# Fitting a nanobody to a bacterial ferredoxin domain

A protein surface that mixes charged side chains, small nonpolar patches and exposed backbone poses a chemical problem: a binder must displace water from it while finding partners for the polar groups it buries. Our target, a bacterial 2Fe-2S ferredoxin-type domain-containing protein, offers such a surface on a group of strands and their adjoining loops.

Target sequence: MNKRQISFTDDKYEPVELPDEACLSEHLTVQNSPILFGCRIGICGTCLVEVVSEKDPLTERTENEKEFLDALLPDRKECRLACQVNINTDIKLKKIEL

Starting nanobody: QVQLVESGGGLVQAGGSLRLSCAASRSISGISNIGWYRQAPGKQRELVADIFRNGNIFYADSVKGRFTIARDNAKNTAYLQMNSLKPEDTAVYYCNAESFSGGYENLWGQGTQVTVSS

The predicted pose of the binder on its target:
């Protein structure tokens, strides 16, 4: 009941099963995901993704994440910085290139 | 062996419309999302559209505003309305469904050809 499935729009990557509340940046690697991580504190944008989830809304954006996304992508509610996401539901991720 | 069955493909003129349907061959409890990938000759398969049980939707950027996906949860069926079709939409369209309840299942259809002539 506490396991969550993380799948990707890139079908070369199989879903990753993570415990509830897991931080994506601590579990996703270059071997198991298309998502790259840089600063991990929400300021660089390397981990930018579009997210679709079973639960609406997903977790709240952090302060750094909000500042970044409001400046760069103010109309894209579905976008997150993956390093700022602790999962609370099954999700599907699309990597966004800037 | 559960399979997804696509229908509604065919040949259409540029600017035209098609509607694809995808149904499971038998009832599948716990389908999380259902949608379509497409593959053109010589290209990698790409996600076109995907709809979750709760109605949340993903669209590829190349189809936003032209394609609409819908889901009938009672029938485990998804529909893809494709409007304003372009020759670059020509591909085999594969229905895909994922279920995470009780373990991961990944279901694929056999594909339906969509051809858009200029």
């Amino acid at each position: 009941m506490n396991k969550r499935q993380i799948s990707f729009t890139d079908d070369k990557y199989e879903p990753v099963e993570l415990p509830d509340e897991a931080c994506l940046s601590e579990h996703l690697t270059v071997q198991n995901s298309p998502i790259l991580f840089g600063c991990r504190i929400g300021i660089c944008g390397t981990c930018l993704v579009e997210v679709v989830s079973e639960k609406d809304p997903l977790t709240e954006r952090t302060e750094n994440e909000k500042e970044f996304l409001d400046a760069l992508l103010p109309d894209r509610k579905e976008c997150r910085l993956a390093c700022q996401v602790n999962i609370n539901t099954d999700i599907k991720l699309k990597k966004i290139e800037l | 062996q559960v399979q997804l069955v696509e229908s509604g493909g065919g040949l259409v003129q540029a600017g035209g419309s098609l509607r694809l349907s995808c149904a499971a061959s038998r009832s599948i409890s716990g389908i999380s999302n259902i949608g379509w990938y497409r593959q053109a000759p010589g290209k990698q398969r790409e996600l076109v559209a995907d709809i979750f049980r709760n109605g949340n939707i993903f669209y590829a950027d190349s189809v936003k505003g032209r394609f609409t996906i819908a889901r009938d949860n009672a029938k485990n069926t998804a529909y893809l309305q494709m409007n304003s079709l372009k020759p670059e939409d020509t591909a085999v369209y594969y229905c895909n469904a994922e279920s995470f309840s009780g373990g991961y299942e990944n279901l694929w259809g056999q594909g339906t050809q969509v051809t858009v002539s200029s």

All structures and binding changes here come from computer prediction, with no laboratory measurement. Residues are numbered sequentially along each chain, not by an antibody scheme.

The starting nanobody meets the target through its three variable loops, CDR1 to CDR3, and part of its framework. Each step mutates the current lead, the best design so far, and is compared with it.

## Step 1: N54G, F58Y and E98L

In CDR2, Asn54 hydrogen-bonds to the backbone of target Ser53 and Glu54, while Phe58 rests against target Thr9, Glu50, Val52 and Lys94. In CDR3, Glu98 forms a salt bridge with target Lys92.

The modelled interaction gets stronger, and all three mutations enter the lead. Gly54 only grazes target Glu54, Tyr58 lies on Thr9 and Val52, and Leu98 meets Pro15. Binder Leu47 and Asp50 now pack against target Lys92, and binder Phe52 reaches target Asp90. Better packing may outweigh the lost polar bonds, though no single mutation can be credited.

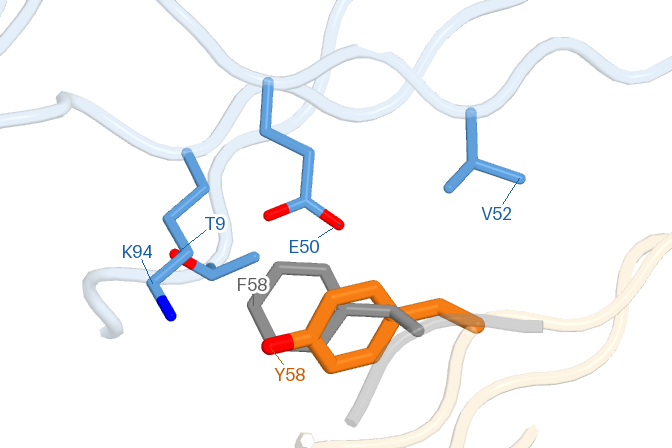
F58Y beside target Thr9, Glu50, Val52 and Lys94, with the old side chain gray, the new one orange and target residues blue. Dashes in these pictures mark polar contacts in a single prediction; some don't hold up in repeat predictions, and the text doesn't count them.

## Step 2: Y104K

Tyr104 in CDR3 hydrogen-bonds to target Glu14 and leans on Glu14 and Pro15.

The predicted effect is positive, so Lys104 is carried forward. The lysine makes no lasting contact with the target. Its charge might suit the acidic neighborhood, but the contacts do not explain the gain.

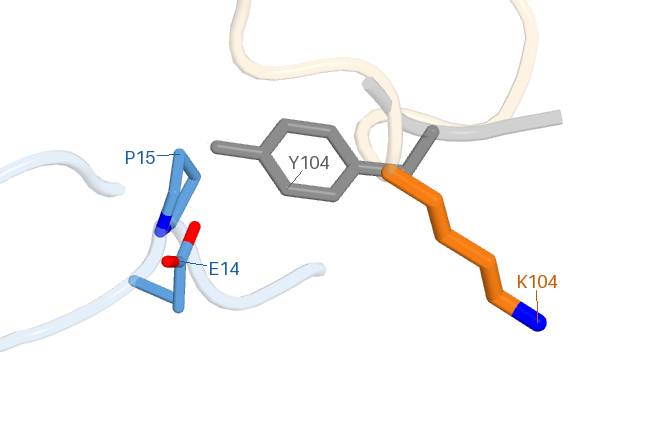
Y104K with target Glu14 and Pro15.

## Step 3: F52L, Y58K and L98N

Phe52 in CDR2 covers target Val52, Ser53, Glu54, Asp90, Ile91 and Lys92. Tyr58 now touches target Thr9, Val52 and Lys94, and Leu98 touches Gln5 and Pro15.

The modelled interaction gets much weaker, and the lead stands. The variant cannot be placed reliably on the target. Removing two rings and a leucine probably costs too much packing surface.

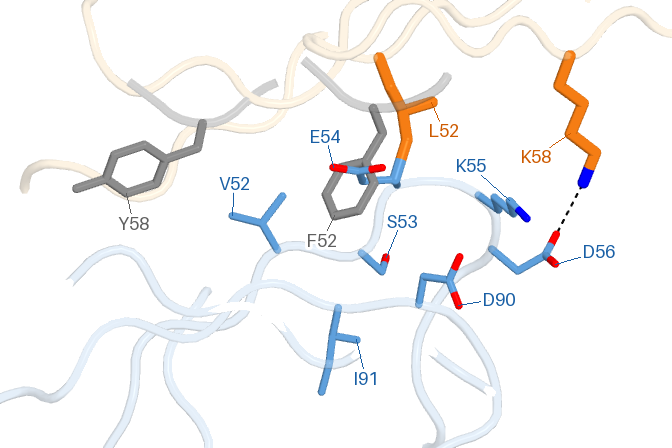
F52L and Y58K with target Val52 through Asp56, Asp90 and Ile91.

## Step 4: F52Y, Y58F and L98E

The same three binder residues change: Phe52 on its broad patch, Tyr58 by target Thr9 and Val52, and Leu98 by target Gln5 and Pro15.

Here the predicted effect is strongly negative, and the variant is dropped. No dependable binding pose emerges, although both rings remain. Phe58 and Glu98 were present at the start, which casts suspicion on the new hydroxyl at position 52 without proving it responsible.

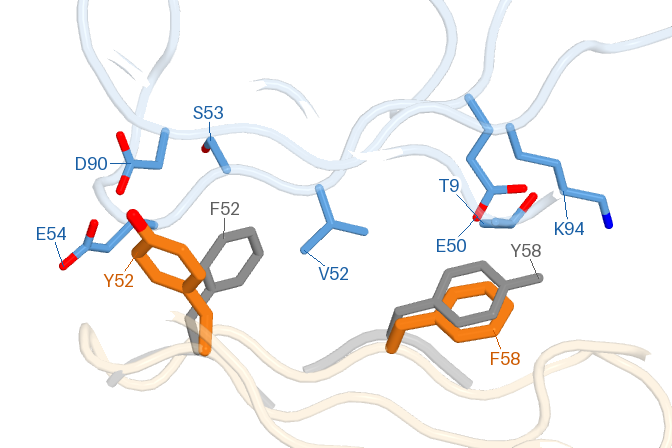
F52Y and Y58F, laid onto the earlier design's pose, with target Thr9, Glu50, Val52, Ser53, Glu54, Asp90 and Lys94.

## Step 5: Y58F

This mutation removes only the hydroxyl of Tyr58, whose side chain sits against target Thr9, Val52 and Lys94.

The modelled interaction is essentially unchanged, and the lead keeps tyrosine. Phe58 holds the same partners and adds target Glu50, suggesting that the ring matters more than its hydroxyl.

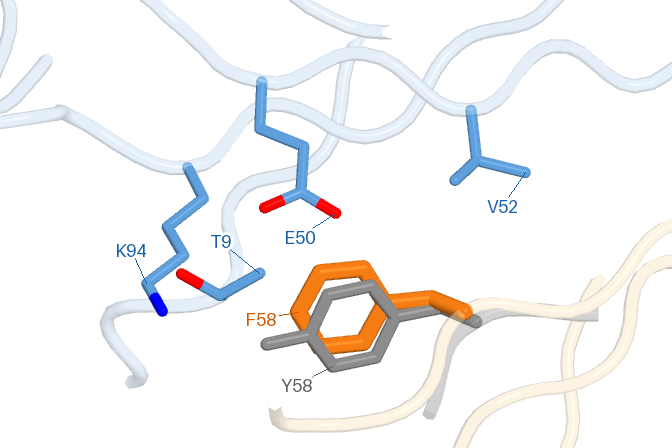
Y58F with target Thr9, Glu50, Val52 and Lys94.

## Step 6: I57T

Ile57 in CDR2 only brushes target Val52.

The predicted effect is neutral, and isoleucine stays. The smaller, more polar threonine is just as marginal a contact, as expected at a position that buries little against the target.

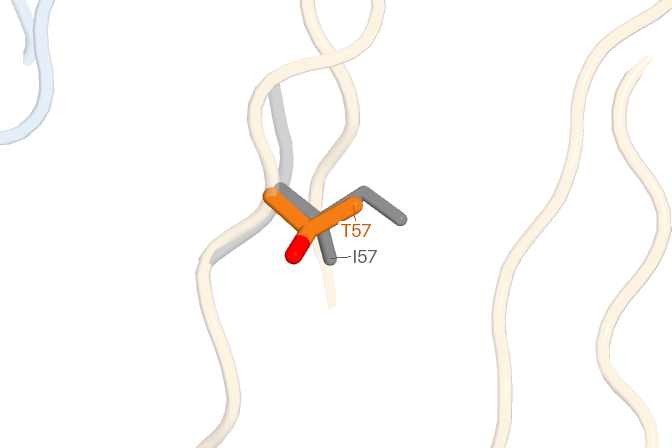
I57T, with no target residue close enough to be drawn.

## Step 7: I57S and K104Y

Ile57 has only its glancing contact with target Val52, and Lys104 has no regular partner.

With both mutations, the modelled interaction gets stronger, and this becomes the current lead. Ser57 still just skims Val52, while Tyr104 again lies on target Glu14 and Pro15. Target Glu50 gains packing from binder Tyr58 and a salt bridge from binder Lys64, though the like-charged binder Asp61 also comes close. Binder Ser32 and Asn106 lose hydrogen bonds to target Gln5 and Glu14, respectively.

Since removing Tyr104 was favorable in step 2, tyrosine is not simply the better residue. The gain may come from Ser57 subtly resettling CDR2, or from the combination.

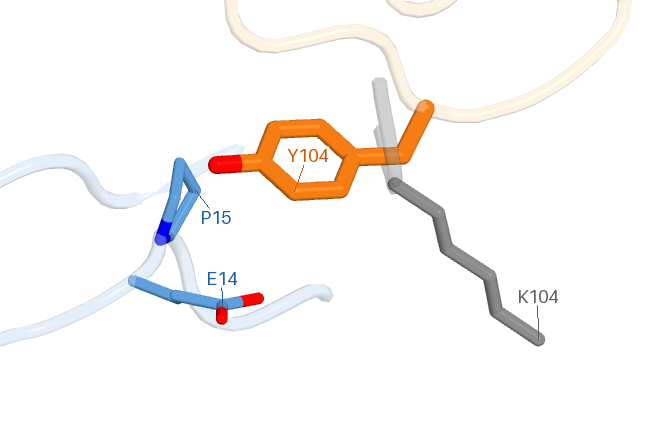
K104Y with target Glu14 and Pro15.

## Step 8: F100D

Phe100 in CDR3 lays its ring against target Gln5 and Pro15.

The predicted effect is negative, so phenylalanine remains. Asp100 hardly reaches Gln5 and loses Pro15. A new salt bridge between binder Asp50 and target Lys92 does not compensate. A short, charged side chain probably cannot replace a ring's broad contact with proline.

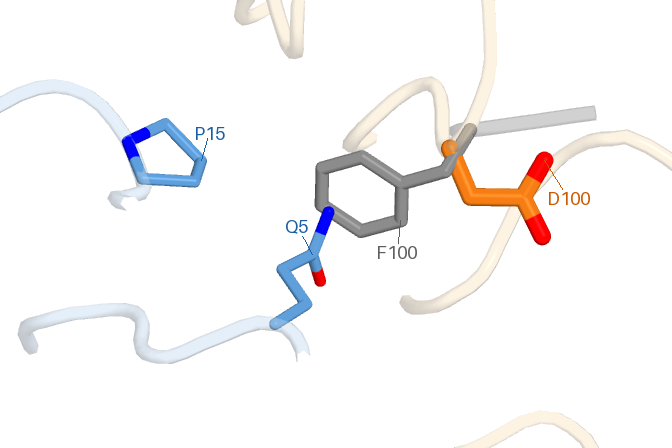
F100D with target Gln5 and Pro15.

## Step 9: N56K

Asn56 in CDR2 hydrogen-bonds to the backbone of target Ser53 and Glu54, and also to target Asp56.

The modelled interaction becomes far weaker, and the mutation is discarded. Lys56 keeps the Ser53 bond and forms a salt bridge with Asp56, but loses the Glu54 bond. Binder Tyr58 slips off target Glu50 and Lys94, and binder Lys64 loses its salt bridge. The long side chain seems to disturb a fit that charge pairing cannot restore.

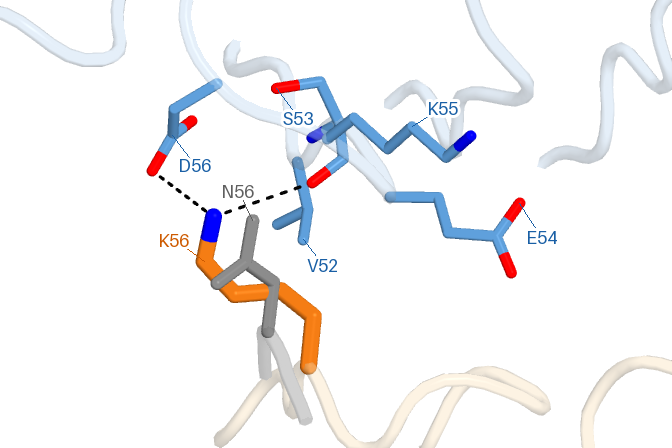
N56K with target Val52 through Asp56.

## Step 10: Y58F and F100N

Tyr58 contacts target Thr9, Glu50, Val52 and Lys94, while Phe100 covers target Gln5 and Pro15.

A large negative effect is predicted, leaving the lead in place. Phe58 retains all four partners, but Asn100 only grazes target Gln5 and Asp90, and binder Lys64 loses its bridge to Glu50. Given steps 5 and 8, losing the ring at position 100 is the likelier cause, although the pair is tested together.

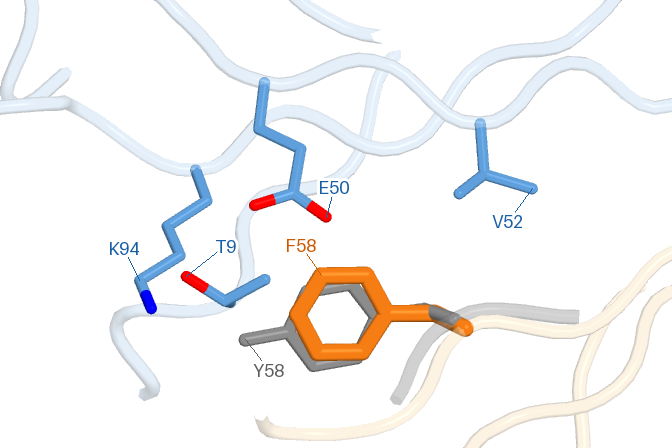
Y58F with target Thr9, Glu50, Val52 and Lys94.

## Step 11: D50S and Y58N

Asp50 in CDR2 packs against target Lys92, and Tyr58 spans target Thr9, Glu50, Val52 and Lys94.

The modelled interaction gets much weaker, and neither mutation is kept. The nanobody adopts a different pose, with Ser50 skimming target Ile43 and Asn58 touching target Ile41 and hydrogen-bonding to target Asn64. Shrinking both side chains may remove too much support for the original arrangement.

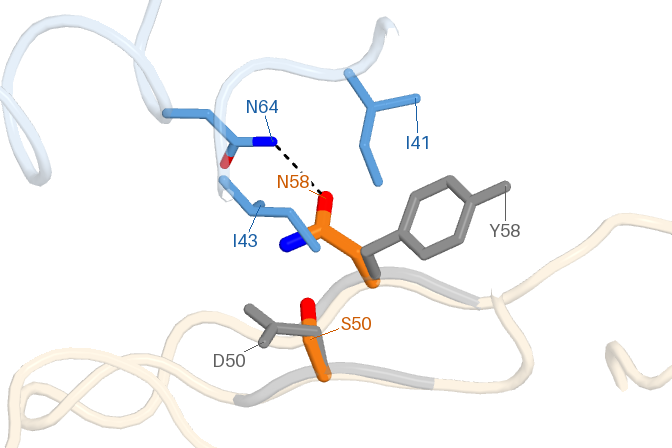
Y58N and D50S, with the old binder laid onto the new pose, near target Ile41, Ile43 and Asn64.

## Step 12: N56H

Histidine replaces binder Asn56, the amide that links target Asp56 with the Ser53 and Glu54 backbone.

The predicted effect is strongly negative, so asparagine stays. His56 bonds to the backbone of target Ser53, Glu54 and Lys55 and packs against the last two, but loses Asp56. More contacts need not mean a better fit. Like lysine, histidine may be too large to reproduce asparagine's bonding geometry.

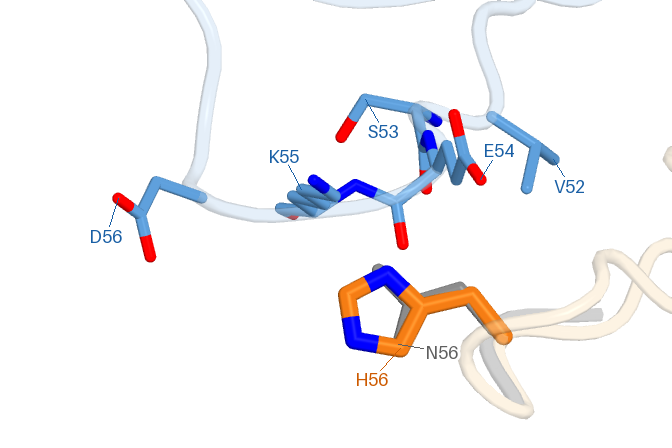
N56H with target Val52 through Asp56.

## Step 13: F52Y and N56H

Binder Phe52 and Asn56 both meet target Ser53 and Glu54, the first by packing and the second by hydrogen bonding.

The modelled interaction weakens sharply, and the lead holds. The prediction finds no convincing placement. N56H is already unfavorable alone, so this says little about Tyr52 itself.

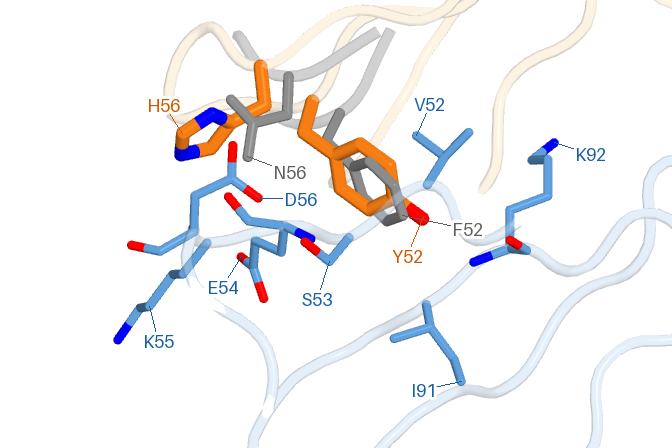
F52Y and N56H with target Val52 through Asp56, Ile91 and Lys92.

## Step 14: N33F and N56P

Asn33 in CDR1 lightly touches target Lys92, while Asn56 makes its hydrogen bonds along the target's Ser53 to Asp56 stretch.

For this pair, the predicted effect is strongly negative, and both are dropped. The pose is too uncertain to read. Proline cannot donate hydrogen bonds and restricts the backbone, a plausible cause, though the bulky Phe33 may contribute.

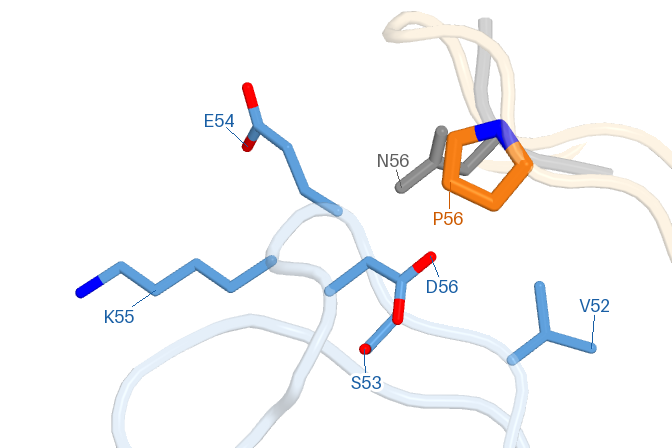
N56P with target Val52 through Asp56.

## Step 15: S32D, F52Y and F100Y

Ser32 in CDR1 is at the fringe of target Asp90. Phe52 covers the patch around target Val52 and Ile91, and Phe100 lies on target Gln5 and Pro15.

The modelled interaction is much weaker, and the lead is unchanged. No reliable complex forms in the prediction. Asp32 could repel target Asp90, and either new hydroxyl could be hard to accommodate.

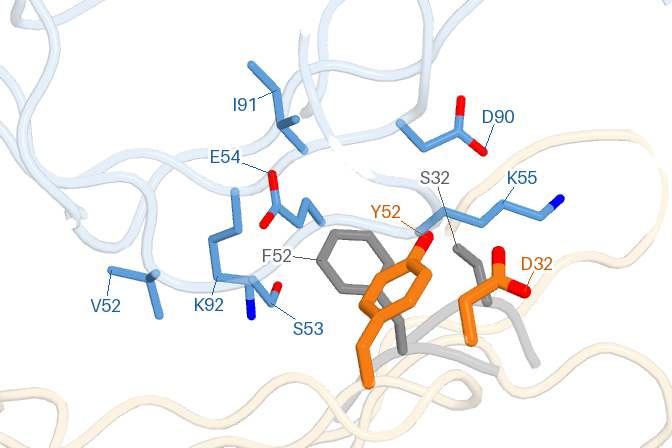
F52Y and S32D with target Val52 through Lys55 and Asp90 through Lys92.

## Step 16: F52Y and F100Y

Now only the two rings change: Phe52 by target Val52 and Ile91, and Phe100 by target Gln5 and Pro15.

The predicted effect is again strongly negative, and the variant is set aside. Its pose remains unresolved, so Asp32 is not needed to explain the previous loss. Every variant with Tyr52 fares poorly, perhaps because its hydroxyl crowds a snug site, but F52Y is never tested alone.

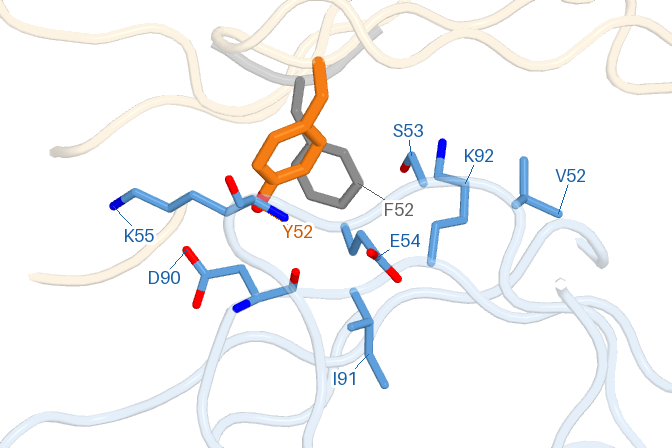
F52Y with target Val52 through Lys55 and Asp90 through Lys92.

## The final design

The best design is the lead from step 7, carrying N54G, I57S, F58Y and E98L. Its modelled interaction is much stronger than the starting nanobody's, and the predicted interface is moderately confident.

Final sequence: QVQLVESGGGLVQAGGSLRLSCAASRSISGISNIGWYRQAPGKQRELVADIFRGGNSYYADSVKGRFTIARDNAKNTAYLQMNSLKPEDTAVYYCNALSFSGGYENLWGQGTQVTVSS

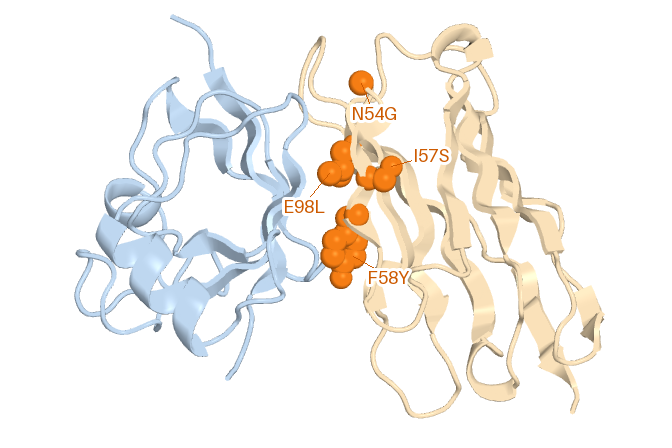
The final complex, with the target pale blue, the binder pale orange and side chains that differ from the start as orange spheres.

## What this target wants

The predictions favor an interface centered on CDR2. Binder position 52 appears to want phenylalanine, covering target Val52 to Glu54 and Asp90 to Lys92, though its replacements always come with other mutations. Position 56 favors asparagine, whose compact amide bonds to the target's Ser53 and Glu54 backbone and to Asp56. Position 58 accepts either tyrosine or phenylalanine over target Thr9 and Val52.

In CDR3, the predictions favor phenylalanine at 100, against target Gln5 and Pro15. Binder positions 57 and 104 look more permissive. The framework supplies further contacts that no step mutates: Tyr37, Arg45 and Trp108 engage target Asp11, Leu47 meets Thr9 and Lys92, and Lys64 pairs with Glu50.

The predictions argue against larger side chains at binder position 56, small polar ones at 100 and, less certainly, tyrosine at 52 or loss of the ring at 58. Despite this target's many charges, they favor well-fitted rings and precise hydrogen bonds over salt bridges gained at the expense of fit.